Designing a minibinder against a nuclease

The binder covers a surface of the nuclease where a helix lies beside strands and their neighbouring loops. Methionines and tyrosines from the helix, together with leucines and a tryptophan from the strands, make a largely nonpolar patch bordered by polar and charged side chains.

Target sequence: MLENKFKQGLTKELKERFPGCVVVHLDPNEVQGHPDLLVLYGSTWAALEGKRSANAPYRPNQDYYVRQMNEMSFAAFIYPENKEEVLNAMERSFQARGTARLSGRK

Starting binder, 68 residues: QPFTAYKEAMLLIYAMDAEQHDPDPENRERARRAIQALKDGDNATFRRLVEELAERNPDYQEAVELAQ

Predicted starting complex, target first:
């Protein structure tokens, strides 16, 4: 599957699973190694780095960005083989962090 | 507010990029402190430090507006 086709289908599925979310496609030429997609849902966000397959090569900076962002919210590499698992984990993260952020808002 | 979440995520991305690539070691340290502040839940310090590093490096010009 072509990576662009996967990302387009993913955007549609994200909007279906998370009604009211905003999907931002980040410009790859602006910052090296940042995630492809930023999903905004309520007061929370998730970052997704789309890959063509589980075997696609990773740059070291991509792993660093995903790990750091996942410590603060949700971030993951996503590809066709793990898509359902990642979307399920993302839903759980939004539920947990959305509640926590609402409680801590001033 | 998706807008607030967008600001936080983008500022974090700029801070991580500055930590890795800013030619000024003081700005790289500023970025490290900003990332730690966000991990600690100190959003005010996080935003201030990202604004400061962006003021010192025009490559991060958009971060100034987001930090405000």
């Amino acid at each position: 599957m072509l990576e662009n086709k996967f990302k387009q289908g993913l955007t549609k599925e994200l909007k279906e699973r998370f009604p009211g979310c905003v999907v931002v496609h980040l410009d790859p030429n602006e910052v090296q190694g940042h995630p492809d997609l930023l999903v905004l849902y309520g007061s929370t966000w998730a970052a997704l780095e789309g890959k063509r397959s589980a075997n696609a090569p990773y740059r070291p900076n991509q792993d660093y960005y995903v790990r750091q962002m996942n410590e603060m919210s949700f971030a993951a590499f996503i590809y066709p083989e793990n898509k359902e698992e990642v979307l399920n984990a993302m839903e759980r993260s939004f539920q947990a962090r959305g509640t926590a952020r609402l409680s801590g808002r001033k | 507010q998706p807008f607030t979440a967008y600001k936080e995520a983008m500022l974090l991305i700029y801070a991580m990029d500055a930590e890795q690539h800013d030619p000024d070691p003081e700005n790289r340290e500023r970025a490290r402190r900003a990332i730690q502040a966000l991990k600690d839940g100190d959003n005010a310090t996080f935003r201030r430090l990202v604004e400061e590093l962006a003021e010192r490096n025009p490559d991060y010009q958009e971060a100034v507006e987001l930090a405000q």

The binder's first helix supplies most of the starting interface, running from target L40 and W45 on the strands to target Y64 and Y65 on the helix. Its second helix reaches target E71 and M72. All structures and changes in binding described here come from computation, not experiment. Each variant is made from the working design, the best so far, and replaces it only by ranking higher. Substitutions are always in the binder.

1. With Y14→K in the first helix, computed binding goes down. The tyrosine donates a hydrogen bond to target E30 and rests against target V31. Lysine still reaches V31 and forms a salt bridge with E30, and binder E62 no longer sits close to that like charge. The electrostatics look better, so the loss may reflect the value of a rigid ring over a flexible chain at this site.

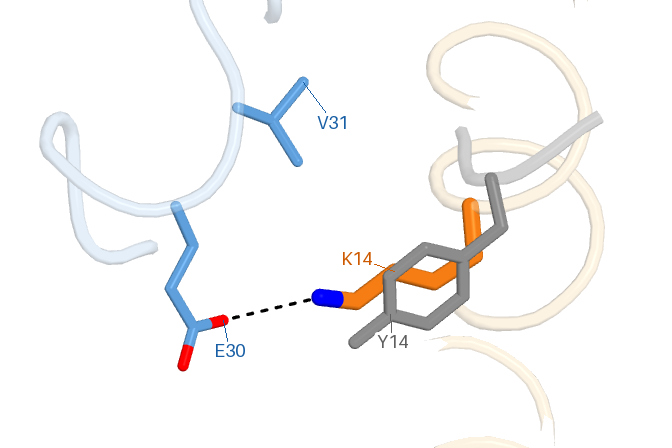
Y14→K beside target E30 and V31, with the old side chain in gray, the new one in orange and target residues in blue. These views use one predicted model apiece and draw its polar contacts as dashes; the text follows the consensus of the predictions, so the two can differ.

2. K39→F, in the second helix, brings a large predicted loss. Lysine does two jobs here, pairing its charge with target E71 while lying against target M72. The variant cannot be placed on the target with confidence, so its contacts are unknown. Phenylalanine could supply nonpolar surface, but it has nothing to replace the salt bridge.

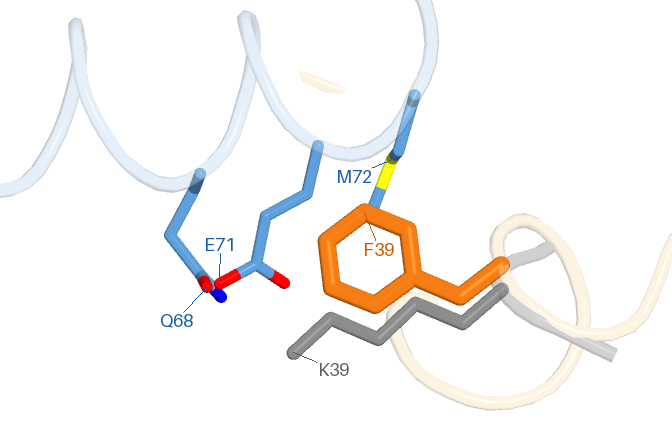
K39→F laid onto the earlier design's pose, with target Q68, E71 and M72.

3. E8→K, in the first helix, is predicted to be very damaging. The glutamate accepts a hydrogen bond from target W45 and forms a salt bridge with target R101. No reliable complex emerges with lysine, plausibly because it cannot accept that hydrogen bond and would bring a positive charge toward the arginine.

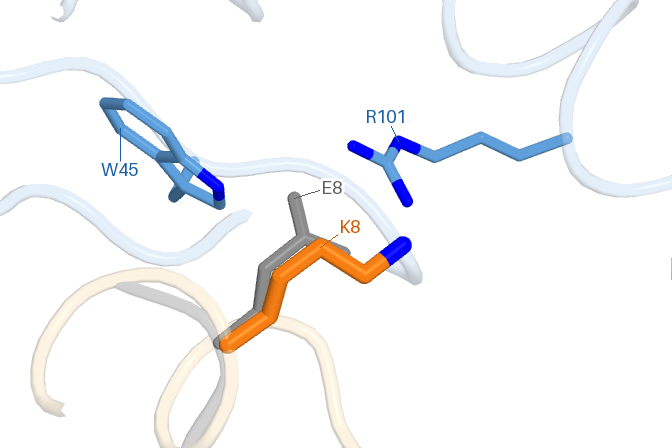
E8→K superimposed on the earlier design's pose, near target W45 and R101.

4. D17→F and Q20→H together rank far lower. Both lie late in the first helix, where D17 touches target V31 and has a backbone hydrogen bond with target Y65, and Q20 leans on target Y64. The variant's position is uncertain. Two new rings may crowd this end of the interface, but their effects cannot be separated.

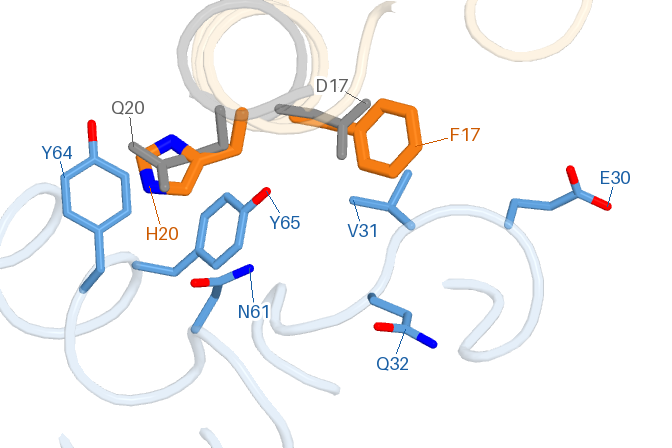
D17→F and Q20→H among target V31, N61, Y64 and Y65.

5. Computed binding falls sharply with E8→Y, and the binder has no dependable placement. Tyrosine adds no positive charge, so the repulsion suggested for lysine cannot explain both results. The simpler inference is that each removes the carboxylate that engages target W45 and R101.

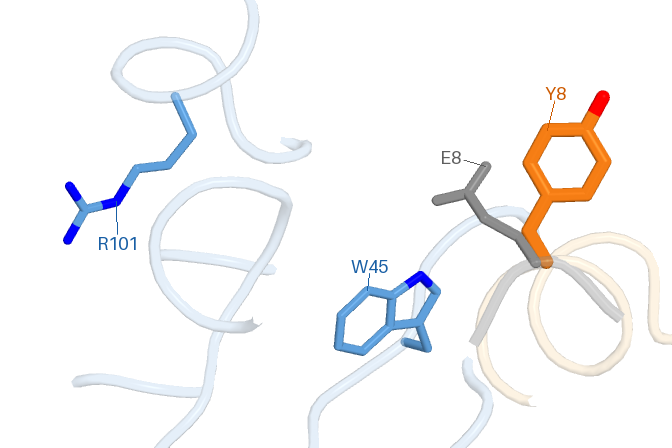
E8→Y with target W45 and R101.

6. Combining A9→V with D17→M gives a large predicted loss. Binder A9 fits its methyl group against target L38 and W45, where a branched valine may lack room, and valine also suits a helix less well. Methionine meanwhile replaces the short, charged D17 beside target V31 and Y65. Either substitution could be responsible, and there is no trustworthy model of the complex to distinguish them.

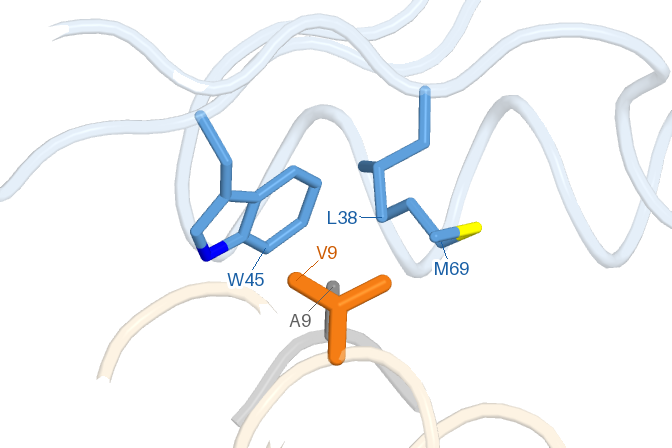
A9→V next to target L38, W45 and M69.

7. M10→W, in the first helix, ranks lower. Both side chains contact L26 on a target loop, so the larger ring gains no new partner, while the salt bridge between binder E8 and target R101 disappears. The extra bulk may shift the helix enough to disturb a neighbouring interaction.

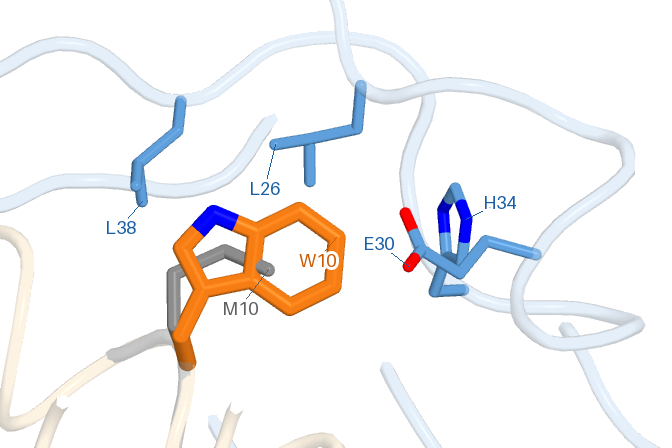
M10→W amid target L26, E30, H34 and L38.

8. K39→P is predicted to be damaging. It removes the lysine that meets target E71 and M72, and the binding arrangement becomes uncertain. Proline also lacks the backbone amide hydrogen used in helical bonding. Losing the lysine is a likely cause shared with variant 2, although the contacts do not explain why proline costs less than phenylalanine.

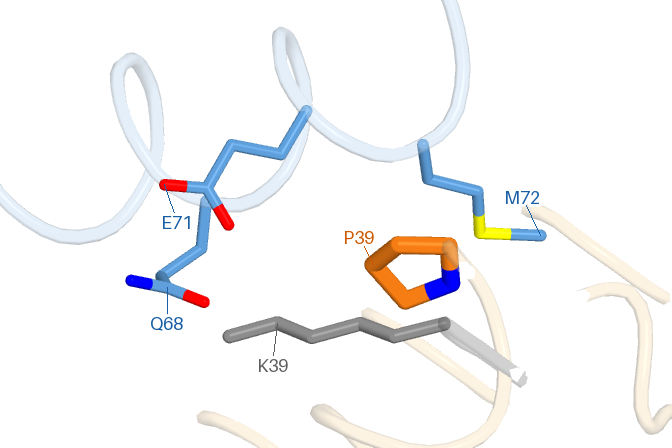
K39→P opposite target Q68, E71 and M72.

9. With E8→T, A9→Y and K39→S, computed binding goes down steeply. Short hydroxyl side chains replace the charged partners of target R101 and E71, and a large ring replaces the methyl group facing target L38 and W45. No convincing complex is found, and any of the three could contribute. The starting sequence remains the working design.

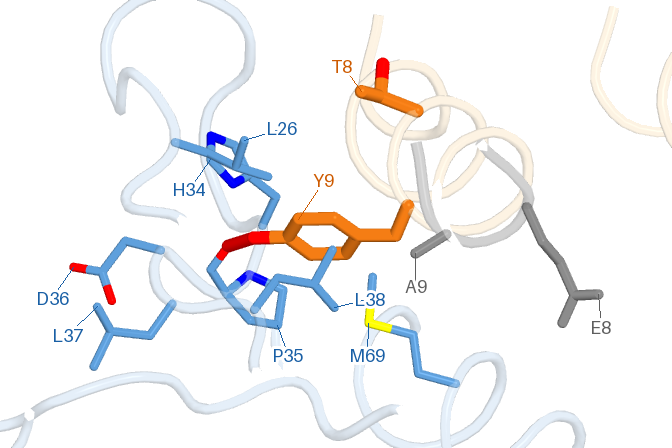
A9→Y and E8→T, with target residues including L26, H34, L38 and M69.

10. H21→Y and I35→Q together produce a predicted gain, and both enter the working design. In the first helix, H21 only grazes target N61 and Y65, whereas tyrosine hydrogen bonds to N61 and lies against target V31. In the second helix, I35 makes marginal contact, whereas glutamine hydrogen bonds to target Q68 and touches target M72. Binder I13 and Y14 lose contact with V31, and binder E62 is no longer close to the like charge of target E30. Longer side chains with polar tips seem to reach the polar border better, though neither substitution can take the credit alone.

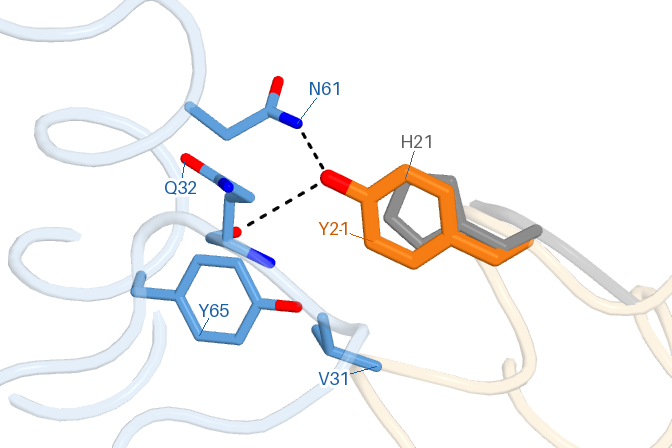
H21→Y with target V31, Q32, N61 and Y65.

11. A5→M, early in the first helix, ranks lower than the new working design. Alanine sits against target T44 and W45, and methionine keeps both while extending to target S43. Farther along, target V31 loses binder Y21 and regains binder I13 and Y14. This suggests that added bulk at one end of the helix changes how the other end is seated.

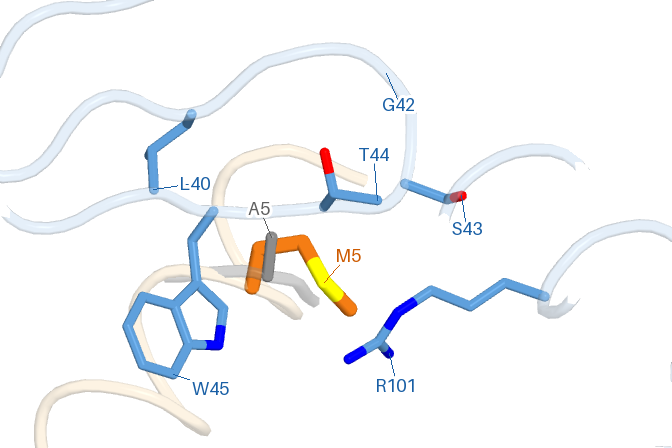
A5→M beside target S43, T44 and W45.

12. Computed binding goes down with L12→I. From the middle of the first helix, leucine spans target W45, M69 and M72, but isoleucine misses M69. Binder M16 also loses M69, and binder Q35 loses its hydrogen bond to target Q68. The two isomers are equal in size, so branching next to the backbone probably gives a poorer fit.

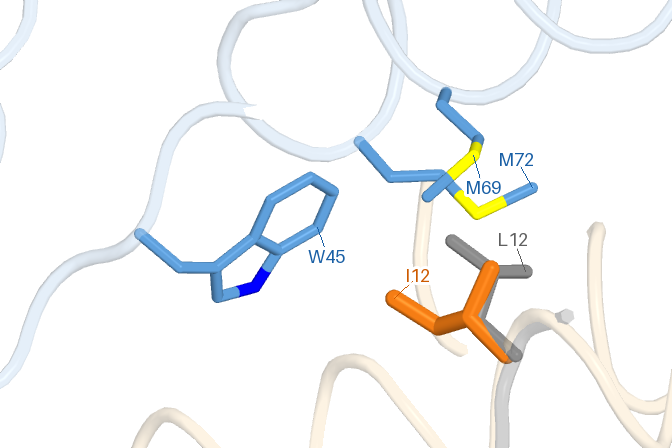
L12→I against target W45, M69 and M72.

13. The pair L38→I and D59→Y leads to a predicted loss. Binder position 38, in the second helix, contacts target M72 with either side chain. Position 59, in the fourth helix, goes from having no steady partner to brushing target E30. Binder Y21 loses its contact with target V31, but these small differences do not reveal which substitution does the harm.

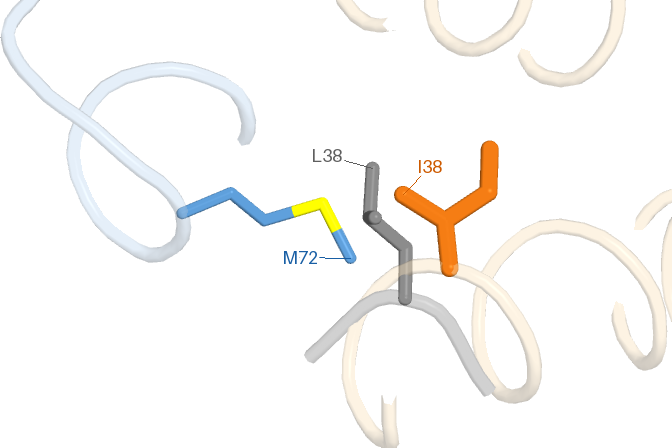
Binder L38→I beside target M72.

14. E8→D with L12→R is predicted to be severely damaging. Aspartate keeps the charge of E8 but may be too short to hold the hydrogen bond with target W45. Arginine puts a charge where leucine lies among target W45, M69 and M72, a setting that would offer little compensation for lost water. Both explanations are tentative, since the substitutions come together and the complex cannot be modelled reliably.

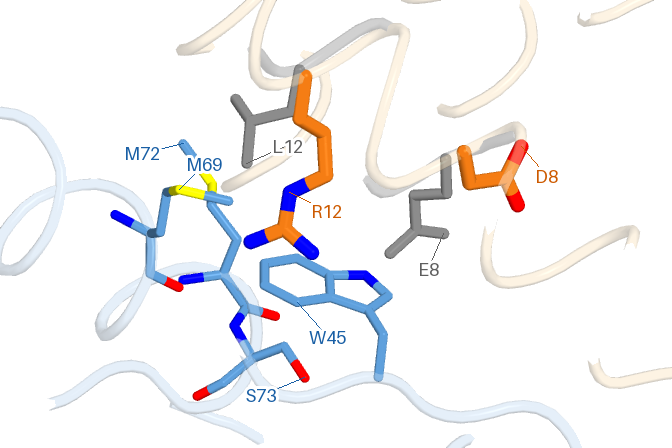
L12→R and E8→D laid onto the earlier design's pose, with target W45, M69, M72 and S73.

15. E8→R ranks far lower, and the binder finds no well-defined position. In the working design, the glutamate accepts a hydrogen bond from target W45. Arginine's side chain is a donor and cannot take that role. Together with the lysine and tyrosine results, this points to a specific preference for the carboxylate.

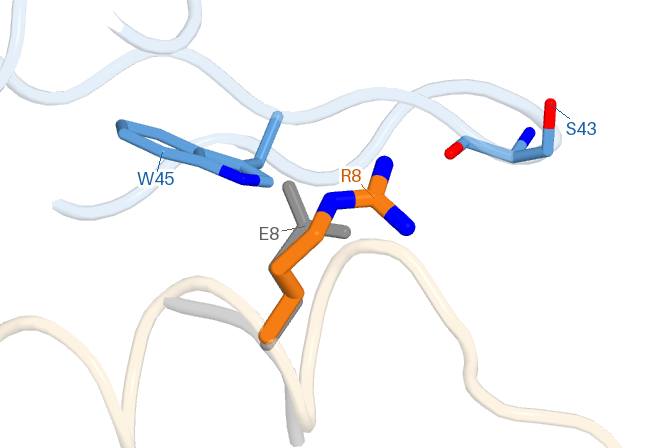
E8→R overlaid on the earlier design's pose, near target S43 and W45.

16. With M10→K, L12→F and I13→M, computed binding goes up, and all three first-helix substitutions are carried forward. M10 only skims target L26 and L38, while lysine forms a salt bridge with target E30. Phenylalanine keeps the leucine's contacts with target M69 and M72 and exchanges target W45 for Q68. Methionine keeps the isoleucine's contacts with target H34 and M69 and adds L26. Elsewhere, binder E8 gains target M72, binder Q20 gains target Y65, and binder K39 hydrogen bonds to Q68 as binder Q35 lets go of it. Binder M16 loses target Y64. The gain may come from fuller packing around M69, from the new charge pair, or from both.

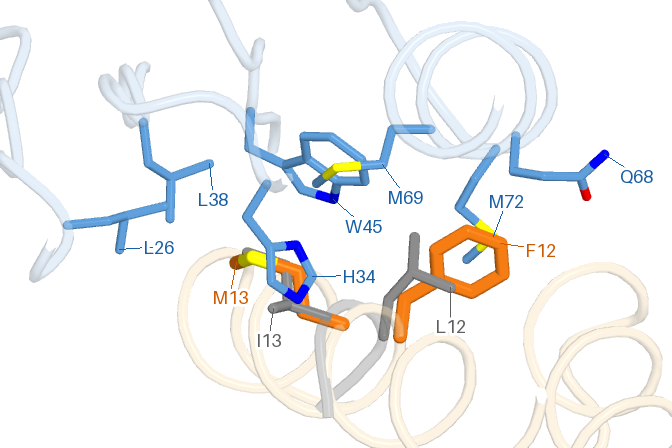
I13→M and L12→F among target L26, H34, W45, Q68, M69 and M72.

17. A large predicted loss follows E8→Q, M13→F and Q35→S. Glutamine is a weaker acceptor than glutamate for target W45, and a rigid phenylalanine may not fit where methionine threads among target L26, H34 and M69. Binder Q35 has only glancing contact with target Y64 and Q68, which makes it a less obvious cause. Without a credible bound structure, none of the three can be singled out.

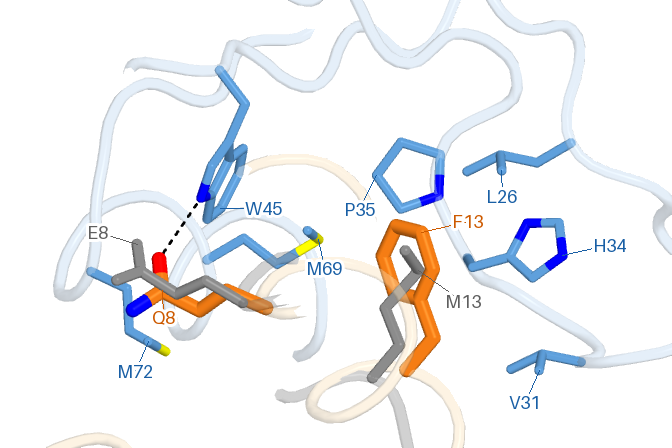
M13→F and E8→Q with target L26, H34, W45, M69 and M72.

18. Y6→T together with F12→L sends computed binding far down. Binder Y6 covers target L38 and L40 on the strands, and F12 covers Q68, M69 and M72 on the target helix. Both side chains shrink, and the variant cannot be positioned with confidence. Leucine at position 12 supports a complex in earlier designs, which casts suspicion on threonine, but the surrounding residues have since changed and neither substitution is tested alone.

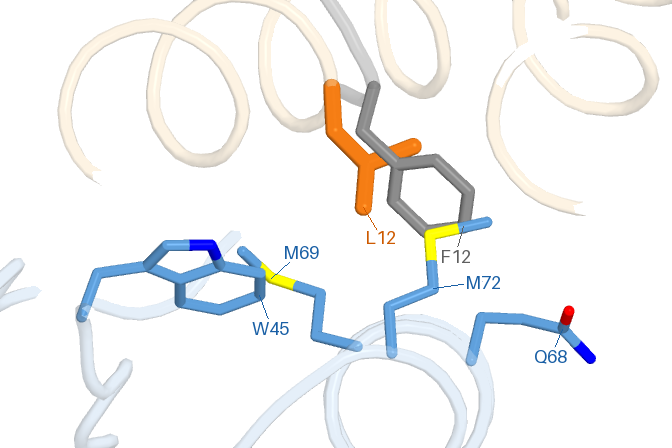
F12→L facing target W45, Q68, M69 and M72.

19. A31→G, in the second helix, is predicted to be advantageous and is kept. Neither residue has a lasting contact with the target, and the only contact gained is between binder Y21 and target Y65. Glycine usually destabilizes a helix. A small adjustment within the binder is possible, but the contacts leave the gain largely unexplained.

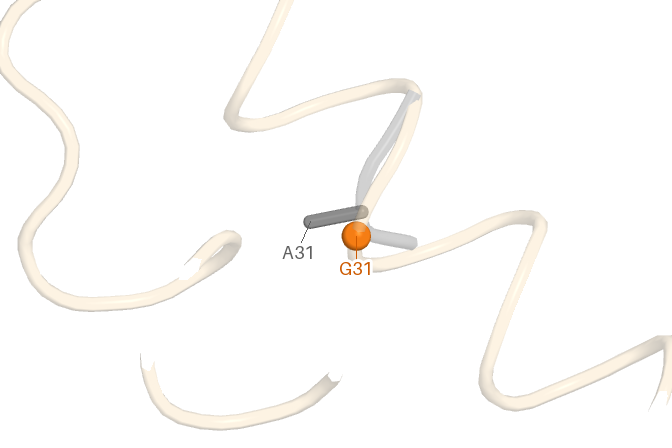
A31→G, with no target residue close enough to be drawn.

Variant 19 is the best design overall. It carries M10→K, L12→F, I13→M, H21→Y, A31→G and I35→Q, ranks far higher than the start, and has a confidently predicted interface.

Final sequence: QPFTAYKEAKLFMYAMDAEQYDPDPENRERGRRAQQALKDGDNATFRRLVEELAERNPDYQEAVELAQ

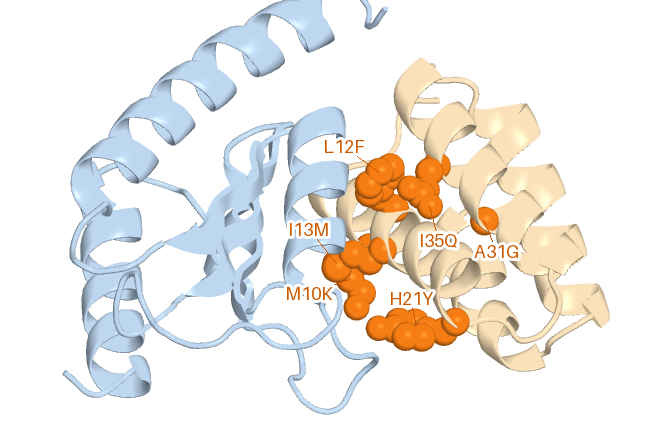
The whole final complex, with the target in pale blue, the binder in pale orange and side chains that differ from the start as orange spheres.

Against this target, the predictions favor a helix that lays a closely fitted nonpolar face across both the strands and the target helix. Over the strands, they favor small residues at binder positions 5 and 9 beside target W45, with aromatic Y6 covering target L38 and L40. Around target M69, they favor F12, M13 and M16, large hydrophobic side chains that do not branch next to the backbone. The evidence for positions 6, 9 and 13, and for phenylalanine at 12, comes from combined substitutions, and that for M16 from contacts alone.

Around this core, the predictions favor polar side chains matched to particular partners. The clearest are glutamate at binder position 8, accepting a hydrogen bond from target W45, and lysine at 39, engaging target Q68, E71 and M72. Binder L38 adds nonpolar contact with M72. Late in the first helix, binder D17 hydrogen bonds to target H34 and Y65, E19 to target Y64, and Q20 to target N61. Tyrosine at 21 rests against target V31 and Y65 while bonding to N61 and the backbone of target Q32. Binder K10 and Q35 arrive with gains but are not among the steady contacts of the final interface.

The predictions argue against replacing binder E8 or K39, putting methionine at 5 or tryptophan at 10, using isoleucine or probably a charged residue at 12, and trading the ring of Y14 for lysine. An extra contact or salt bridge does not by itself raise computed binding, so each substitution is best judged by what happens across the whole interface.